# Nanobody mutations against a bacterial plasmid stabilization protein

Target, a bacterial plasmid stabilization protein: MKKATFHEDAEAEMIEAAQFYEERSSGLGLSFLDAVEEAVNVICENPKAYPLLSDAIRRKIVKRFPYGVIFAVEHDRIRVVAIAHLKRRPEYWRYRLSTER

Starting nanobody (VHH): EVQLVESGGGVVQPGGSLRLSCAASGFALILGDMAWYRQAAGIERELIASINVLGKTNYVDSVKGRFTISRDNSENTMYLQMNSLRAEDTGLYYCARRKNTDPLYKYWGQGTLVTVSS

The two are predicted to dock like this:
């Protein structure tokens, strides 16, 4: 099973989203984080089950939240490129693909 | 499966320093709430430091100012920097993990021994 790694801007996005939800309702940010973890775990179990958005980039929708895990399947890892709100501009994360991390 | 492996324990004199590592596998470290516990002989484990997904840290008073919990998400590793060590810091040090919505730590390493003696 491949290990997942996060681009630093994907980490920042996830944390910002969790803080937003926690400010709206106590415990909701924690539920968001657990839902992201579940999505990442399922991706690592069967990464190619999820639809391609573009060359080598796939998305899994986070359960119960309007976010997607944007990821690439690499030889030695699953690279999480973004934790993207579904209404963000398509491929706003593309600059992250050329960054090692 | 979640695995946690501690390292960096050893024998050190009072006033000395050690850095413990907890290598995580089976999950991305940033996604979980992480903690360090210690256990002295004949005593139950005590929580000494924690770091949540947002980076907020908490410490028990007996280590505050001397110990620093941190993480390196790119290496999927948590650390405990222990400075100004005292004899009462002797014990087996465990890293632990819980889901963000679970109040209980359910994933544990096997521990690394720290001995503070002259």
């Amino acid at each position: 099973m491949k290990k997942a790694t996060f681009h630093e801007d994907a980490e920042a996005e996830m944390i910002e989203a969790a803080q937003f939800y926690e400010e709206r309702s106590s415990g909701l940010g924690l539920s968001f984080l657990d839902a992201v973890e579940e999505a990442v775990n399922v991706i690592c179990e069967n990464p190619k089950a999820y639809p391609l958005l573009s060359d080598a980039i796939r998305r899994k929708i986070v359960k119960r939240f309007p976010y997607g895990v944007i990821f690439a399947v690499e030889h030695d890892r699953i690279r999480v490129v973004a934790i993207a709100h579904l209404k963000r501009r398509p491929e706003y994360w593309r600059y992250r693909l050329s960054t090692e991390r | 499966e979640v695995q946690l492996v501690e390292s960096g324990g050893g024998v050190v004199q009072p006033g000395g320093s050690l850095r413990l590592s907890c290598a995580a596998s089976g999950f991305a470290l940033i996604l979980g709430d992480m903690a360090w516990y210690r256990q002295a002989a004949g005593i139950e484990r005590e929580l000494i430091a924690s770091i949540n997904v947002l980076g907020k840290t908490n410490y028990v008073d007996s280590v505050k100012g001397r110990f620093t919990i941190s993480r390196d998400n790119s290496e999927n590793t948590m650390y405990l920097q222990m400075n100004s060590l005292r004899a009462e810091d002797t014990g087996l040090y465990y890293c632990a993990r819980r889901k963000n919505t679970d109040p209980l730590y359910k994933y544990w390493g096997q521990g690394t021994l720290v001995t503070v003696s002259s």

The site is mostly helical, with a strand contributing target K3, A4 and F6. It combines hydrophobic residues, including target F6, M14, I15, L30, L33, V36 and V40, with the acidic E11, E22, D34 and E37. Numbering runs sequentially along each chain and follows no antibody scheme.

In the starting binder's CDR1, I30 rests against target F6, E11 and M14, and L31 against target F6, M14, E37 and V40. In CDR2, V53 meets target L33, and L54 meets target I15 and Q19. In CDR3, R97 forms a salt bridge with target E37, while N100 and T101 lie against target L30 and hydrogen-bond to target D34.

All structures and binding effects here are computed, not measured. Each variant is built on the running best, initially the starting nanobody, and all mutations are in the binder.

## 1. P103G

Variant P103G gives a large loss of predicted affinity. Binder P103, in CDR3, has no persistent target contact, yet the glycine variant cannot be placed reliably. Contacts do not explain this; proline may restrain the loop in a useful shape.

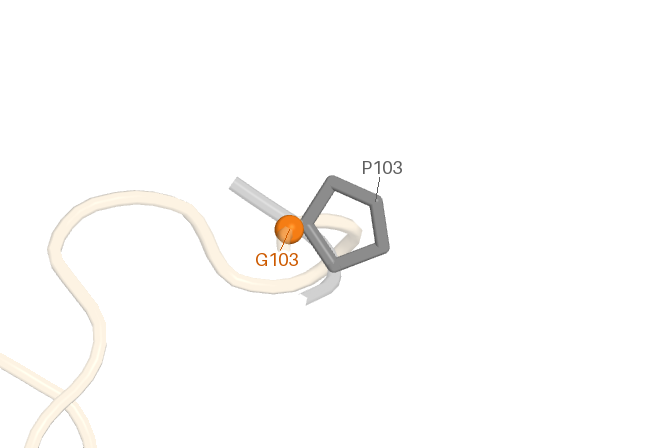
P103G, with the old binder laid onto the new pose, shows the old side chain in gray and the new in orange; target residues, blue in close-ups, are too distant to draw. These views use one predicted model apiece and draw its polar contacts as dashes; the text goes by what most predictions agree on, which may be fewer bonds.

## 2. F27I and R97K

The F27I, R97K variant is predicted to bind less strongly than the running best. Binder F27 only grazes target E37, while R97 pairs with its charge. Lysine keeps the positive charge but lacks arginine's reach and broad hydrogen-bonding group. The new binding mode is uncertain, and either mutation could be responsible.

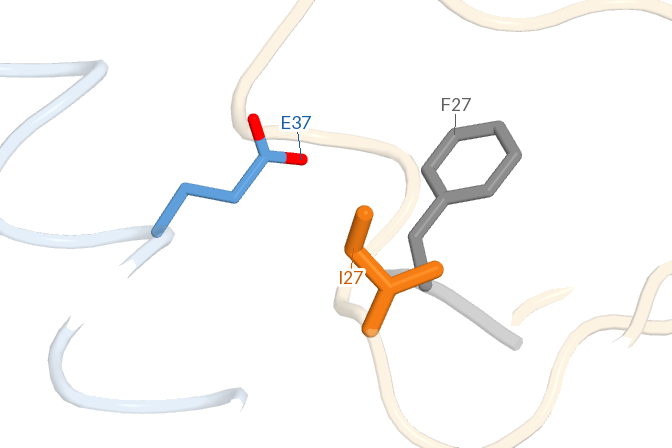
F27I is shown with target E37.

## 3. A28T and N100P

With A28T and N100P, the binder likely ranks below the running best. Binder A28 brushes target A4 and F6, whereas N100 contacts target L30 and L33 and bonds to D34 through backbone and side chain. Proline can donate neither kind of hydrogen bond. That is a plausible cost, but no dependable complex emerges and A28T may contribute.

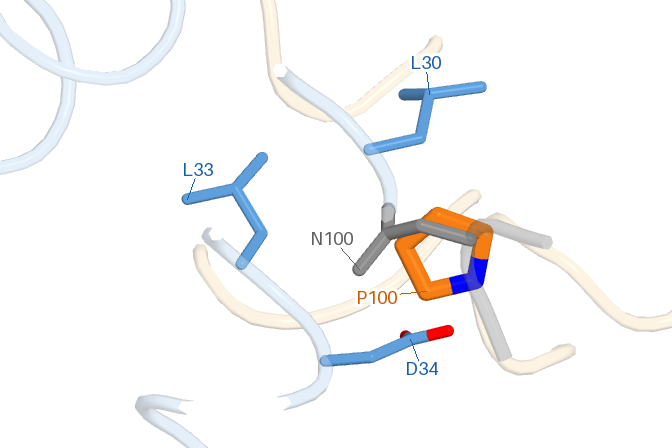
N100P is shown with target L30, L33 and D34.

## 4. I30F and N100A

Combining I30F and N100A lowers predicted affinity. Phenylalanine adds bulk where binder I30 meets target F6, E11 and M14, and alanine removes the amide that bonds to target D34. The variant's placement is unresolved, and the two effects cannot be separated.

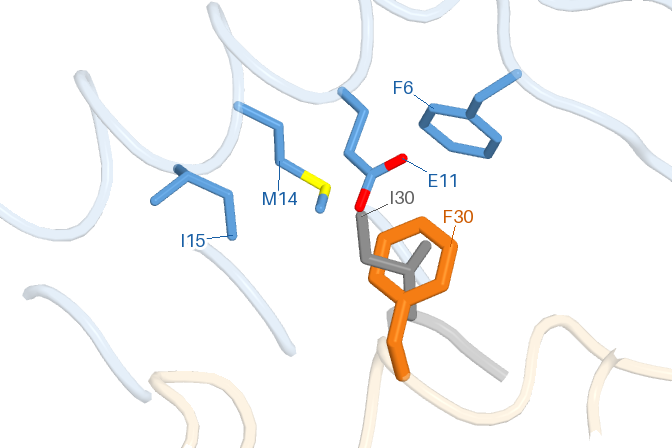
I30F is shown with target F6, E11, M14 and I15.

## 5. I30G

The I30G variant is modelled to bind far less strongly than the running best. Glycine removes the side chain facing target F6, E11 and M14, and no clear binding mode remains. Both the empty space and a more flexible CDR1 could matter.

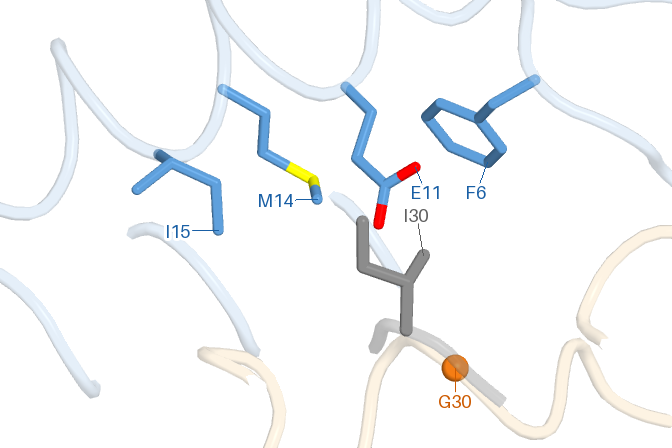
I30G is shown with target F6, E11, M14 and I15.

## 6. G32Y and N100P

With G32Y and N100P, the binder is expected to rank far below the running best. Binder G32 has no stable target contact, and tyrosine there might crowd the loop. Proline again removes the donors that binder N100 offers target D34. Without a reliable complex, neither explanation can be singled out.

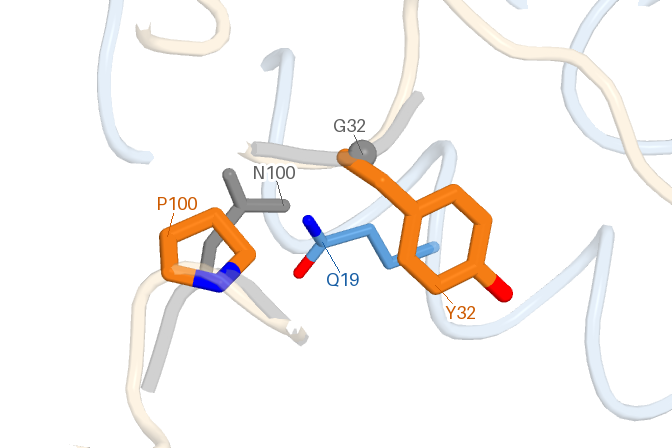
N100P and G32Y are shown with target Q19, with the old binder laid onto the new pose.

## 7. I30N

Variant I30N leaves predicted affinity about unchanged and is not carried forward. Binder N30 only skims target F6 and E11, giving up isoleucine's contact with M14, and binder L54 loses target Q19. Since asparagine is tolerated and glycine is not, this position may depend more on a medium-sized side chain than on hydrophobicity.

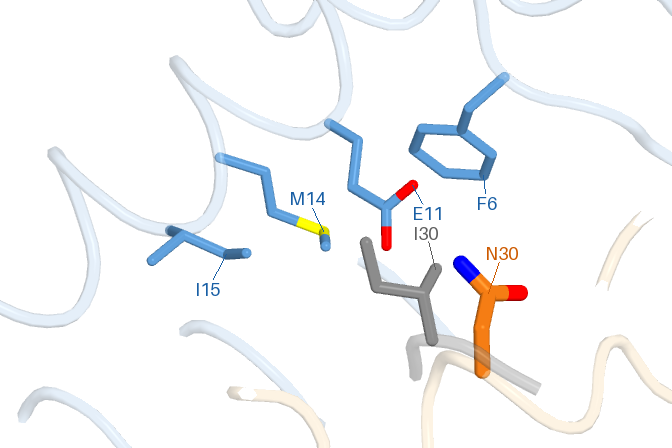
I30N is shown with target F6, E11, M14 and I15.

## 8. T101R

The T101R variant is predicted to bind much less strongly than the running best. Binder T101 sits against target L30 and bonds to D34 through its backbone and hydroxyl. Arginine might seem a natural partner for aspartate, but the variant has no well-defined placement. The long side chain probably cannot reproduce threonine's close-range geometry.

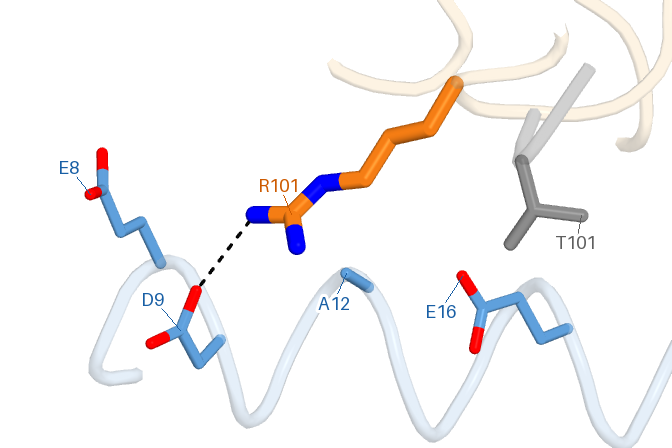
T101R is shown with target E8, D9, A12 and E16, with the old binder laid onto the new pose.

## 9. T101S

With T101S, the binder likely falls below the running best. Serine retains a hydroxyl that could bond to target D34, yet the complex becomes uncertain. Threonine's methyl group may help by touching target L30 or by holding the hydroxyl in position.

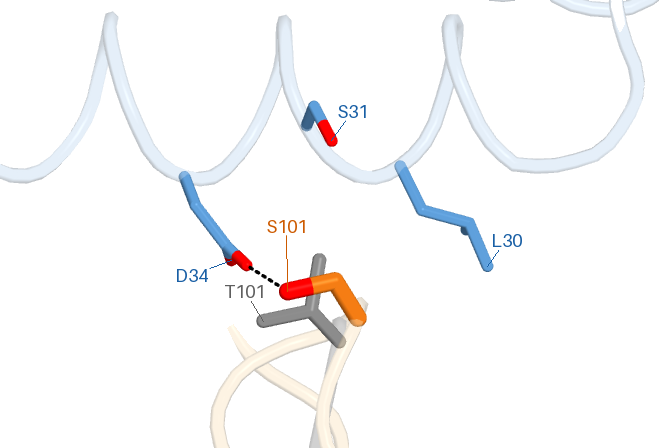
T101S is shown with target L30, S31 and D34.

## 10. G26N

Variant G26N gives a large gain in predicted affinity and becomes the running best. Binder G26 only grazes target N41, whereas N26 lies against target K3 and hydrogen-bonds to the backbone of A4. An amide suits the exposed backbone of a strand, and this bond may anchor CDR1.

The interface also changes elsewhere. Binder F27 gains target F6, and framework N73 touches and hydrogen-bonds to target E11. Binder L31, L54 and N100 lose target V40, Q19 and L33, respectively, so the gain may reflect a broader reseating.

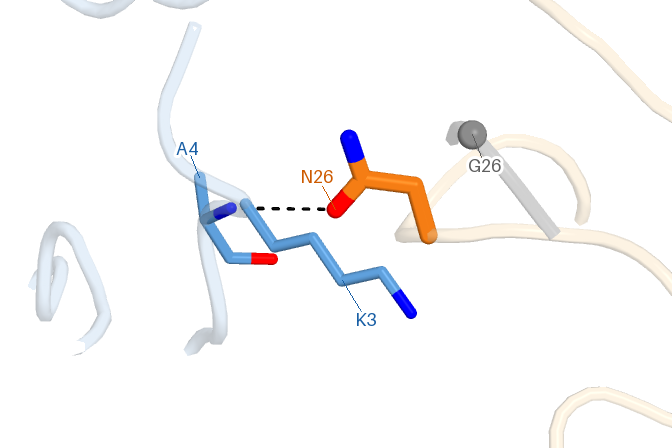
G26N is shown with target K3 and A4, with the old binder laid onto the new pose.

## 11. L31F and N100S

The L31F, N100S variant is computed to bind far less strongly than the running best, which now carries G26N. Binder F31 keeps leucine's partners, target F6, M14, V36 and E37. Binder S100 still touches target L30 but loses the hydrogen bonds to D34, and neighboring T101 loses its backbone bond there too.

Binder F27 and I30 also leave target F6. A new salt bridge from binder K99 to target D34 apparently cannot compensate. The contacts cast suspicion on N100S, though it is not isolated.

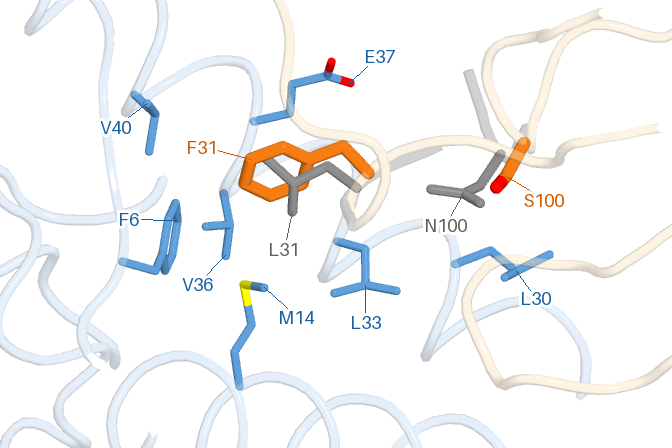
L31F and N100S are shown with target F6, M14, L30, L33, V36, E37 and V40.

## 12. V53F and T101V

With V53F and T101V, the binder likely ranks far below the running best. Phenylalanine enlarges the side chain facing target L33. Valine mimics the shape of binder T101, now against target L30 and S31, but has no hydroxyl for target D34. No trustworthy arrangement emerges, and crowding, lost hydrogen bonding or both could be the cause.

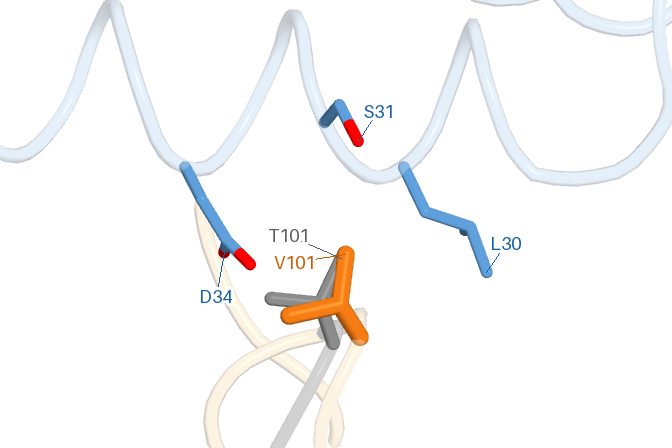
T101V is shown with target L30, S31 and D34.

## 13. N100P

N100P alone brings a large loss of predicted affinity. Binder N100 contacts target L30 and hydrogen-bonds to D34, while the proline variant cannot be positioned with confidence. This isolates N100P as harmful on the G26N background, probably because it removes both the backbone NH and the side-chain amide while constraining the loop.

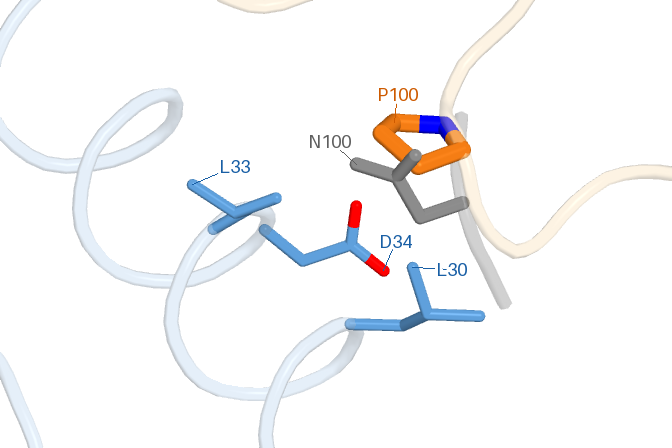
N100P is shown with target L30, L33 and D34.

## 14. L54A

The L54A variant is predicted to bind less strongly than the running best. Binder L54 rests against target E22 at this stage, whereas alanine only brushes target I15. The nanobody shifts: its L31 and N100 regain target V40 and L33, and its K99 forms a salt bridge with target E37. Meanwhile, binder F27 and N73 lose their packing against target F6 and E11. Leucine's reach may help hold the binder's orientation.

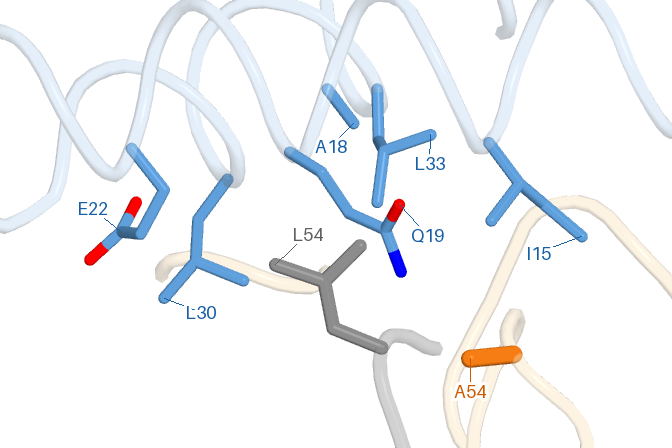
L54A is shown with target I15, A18, Q19, E22, L30 and L33.

## 15. F27L and L31F

With F27L and L31F, the binder likely ranks above the running best, and both mutations are carried forward with G26N. Binder L27 keeps target A4 and F6 but gives up phenylalanine's contacts with E37 and V40. Binder F31 retains target F6, M14, V36 and E37. Elsewhere, binder L54 gains target L30 and N100 settles against target D34, while N73 loses its packing against target E11.

Moving the aromatic ring within CDR1 may fit the hydrophobic surface better. Neither mutation is tested alone, but the result suggests that the outcome of variant 11 is not due to a general intolerance of F31.

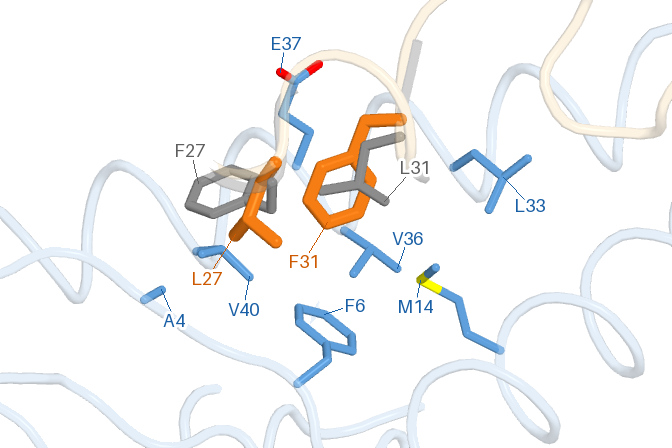
L31F and F27L are shown with target A4, F6, M14, L33, V36, E37 and V40.

## 16. N52H and L54F

Combining N52H and L54F causes a large drop in predicted affinity. Binder N52 lightly touches target L30, while H52 has no lasting contact. Binder F54 gives up target E22 and spreads over I15, A18, Q19, L30 and L33.

Binder F31 gains target V40, but L27 loses target A4 and F6, and N100 sits less closely against target D34. Extra bulk in CDR2 may lever the other loops out of place, although neither mutation can be blamed alone.

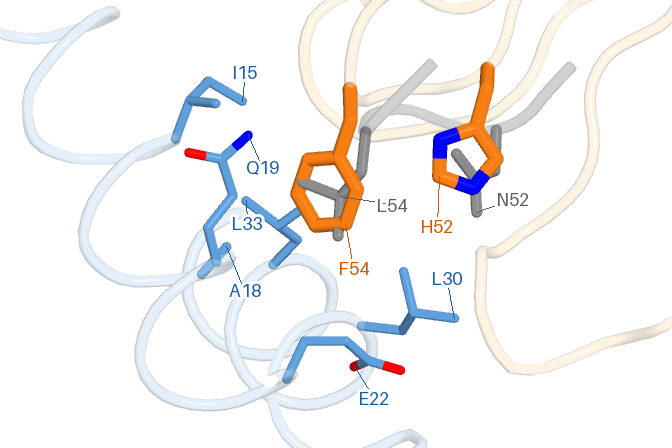
L54F and N52H are shown with target I15, A18, Q19, E22, L30 and L33.

## 17. N26K and I30W

The N26K, I30W variant is expected to bind less strongly than the running best. Lysine loses the hydrogen bond to the backbone of target A4, and tryptophan loses isoleucine's contacts with target F6, E11 and M14. Neither larger residue finds a stable partner, so either loss could account for the result.

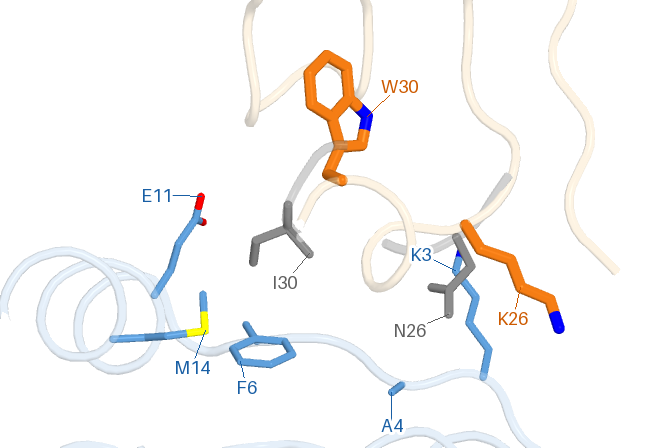
I30W and N26K are shown with target K3, A4, F6, E11 and M14.

## 18. N26L and N100V

With N26L and N100V, the binder likely ranks far below the running best. Binder L26 touches target T5 but has no polar side chain for the A4 backbone. Binder V100 keeps target L30 and loses D34. Binder T101 loses target S31 and its backbone bond to D34, and binder L54 loses target L30.

As in variant 11, a salt bridge from binder K99 to target D34 appears without rescuing the design. Both mutations replace a hydrogen-bonding amide with hydrocarbon, and their shares of the loss are unknown.

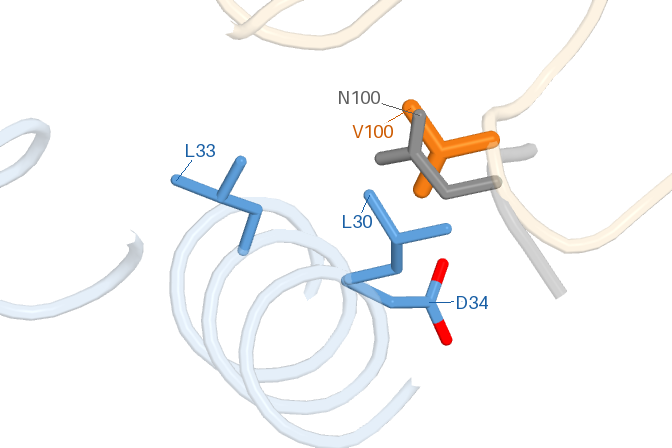
N100V is shown with target L30, L33 and D34.

## Final design and what the target favors

The best design overall is variant 15, carrying G26N, F27L and L31F. It is predicted to bind far better than the start, with moderate confidence in the modelled interface.

Final sequence: EVQLVESGGGVVQPGGSLRLSCAASNLALIFGDMAWYRQAAGIERELIASINVLGKTNYVDSVKGRFTISRDNSENTMYLQMNSLRAEDTGLYYCARRKNTDPLYKYWGQGTLVTVSS

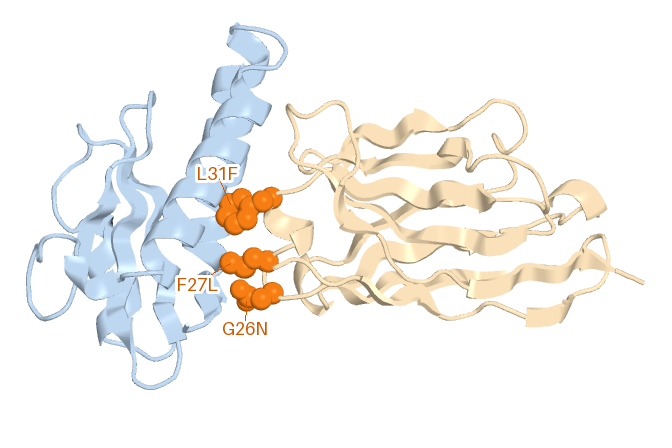
The whole final complex shows the target in pale blue, the binder in pale orange and the side chains that differ from the start as orange spheres.

The predictions favor hydrophobic packing flanked by precise hydrogen bonds. In CDR1, binder N26 bonds to the backbone of target A4 and is the only gain traced to a single mutation. Binder L27 and F31 are favored as a pair, covering target F6 and its surroundings. Binder position 30 appears to suit a medium-sized residue, either isoleucine or, on the starting background, asparagine.

In CDR3, the predictions favor N100 and T101, compact polar residues whose backbones and side chains engage target D34, along with P103, which may shape the loop. In CDR2, aliphatic V53 and L54 cover target L33, L30 and E22. Binder R97 pairs with target E37 and binder N73 bonds to target E11, though neither is tested alone.

The predictions argue against glycine at binder positions 30 and 103, proline at 100, arginine or serine at 101, and alanine at 54. Bulkier residues at 30 and 52 to 54, and lysine or leucine at 26, also fare poorly, but are seen only in paired mutations. A new salt bridge or a wider contact patch is not expected to make up for disturbing the hydrogen bonds to target D34 or the packing around target F6.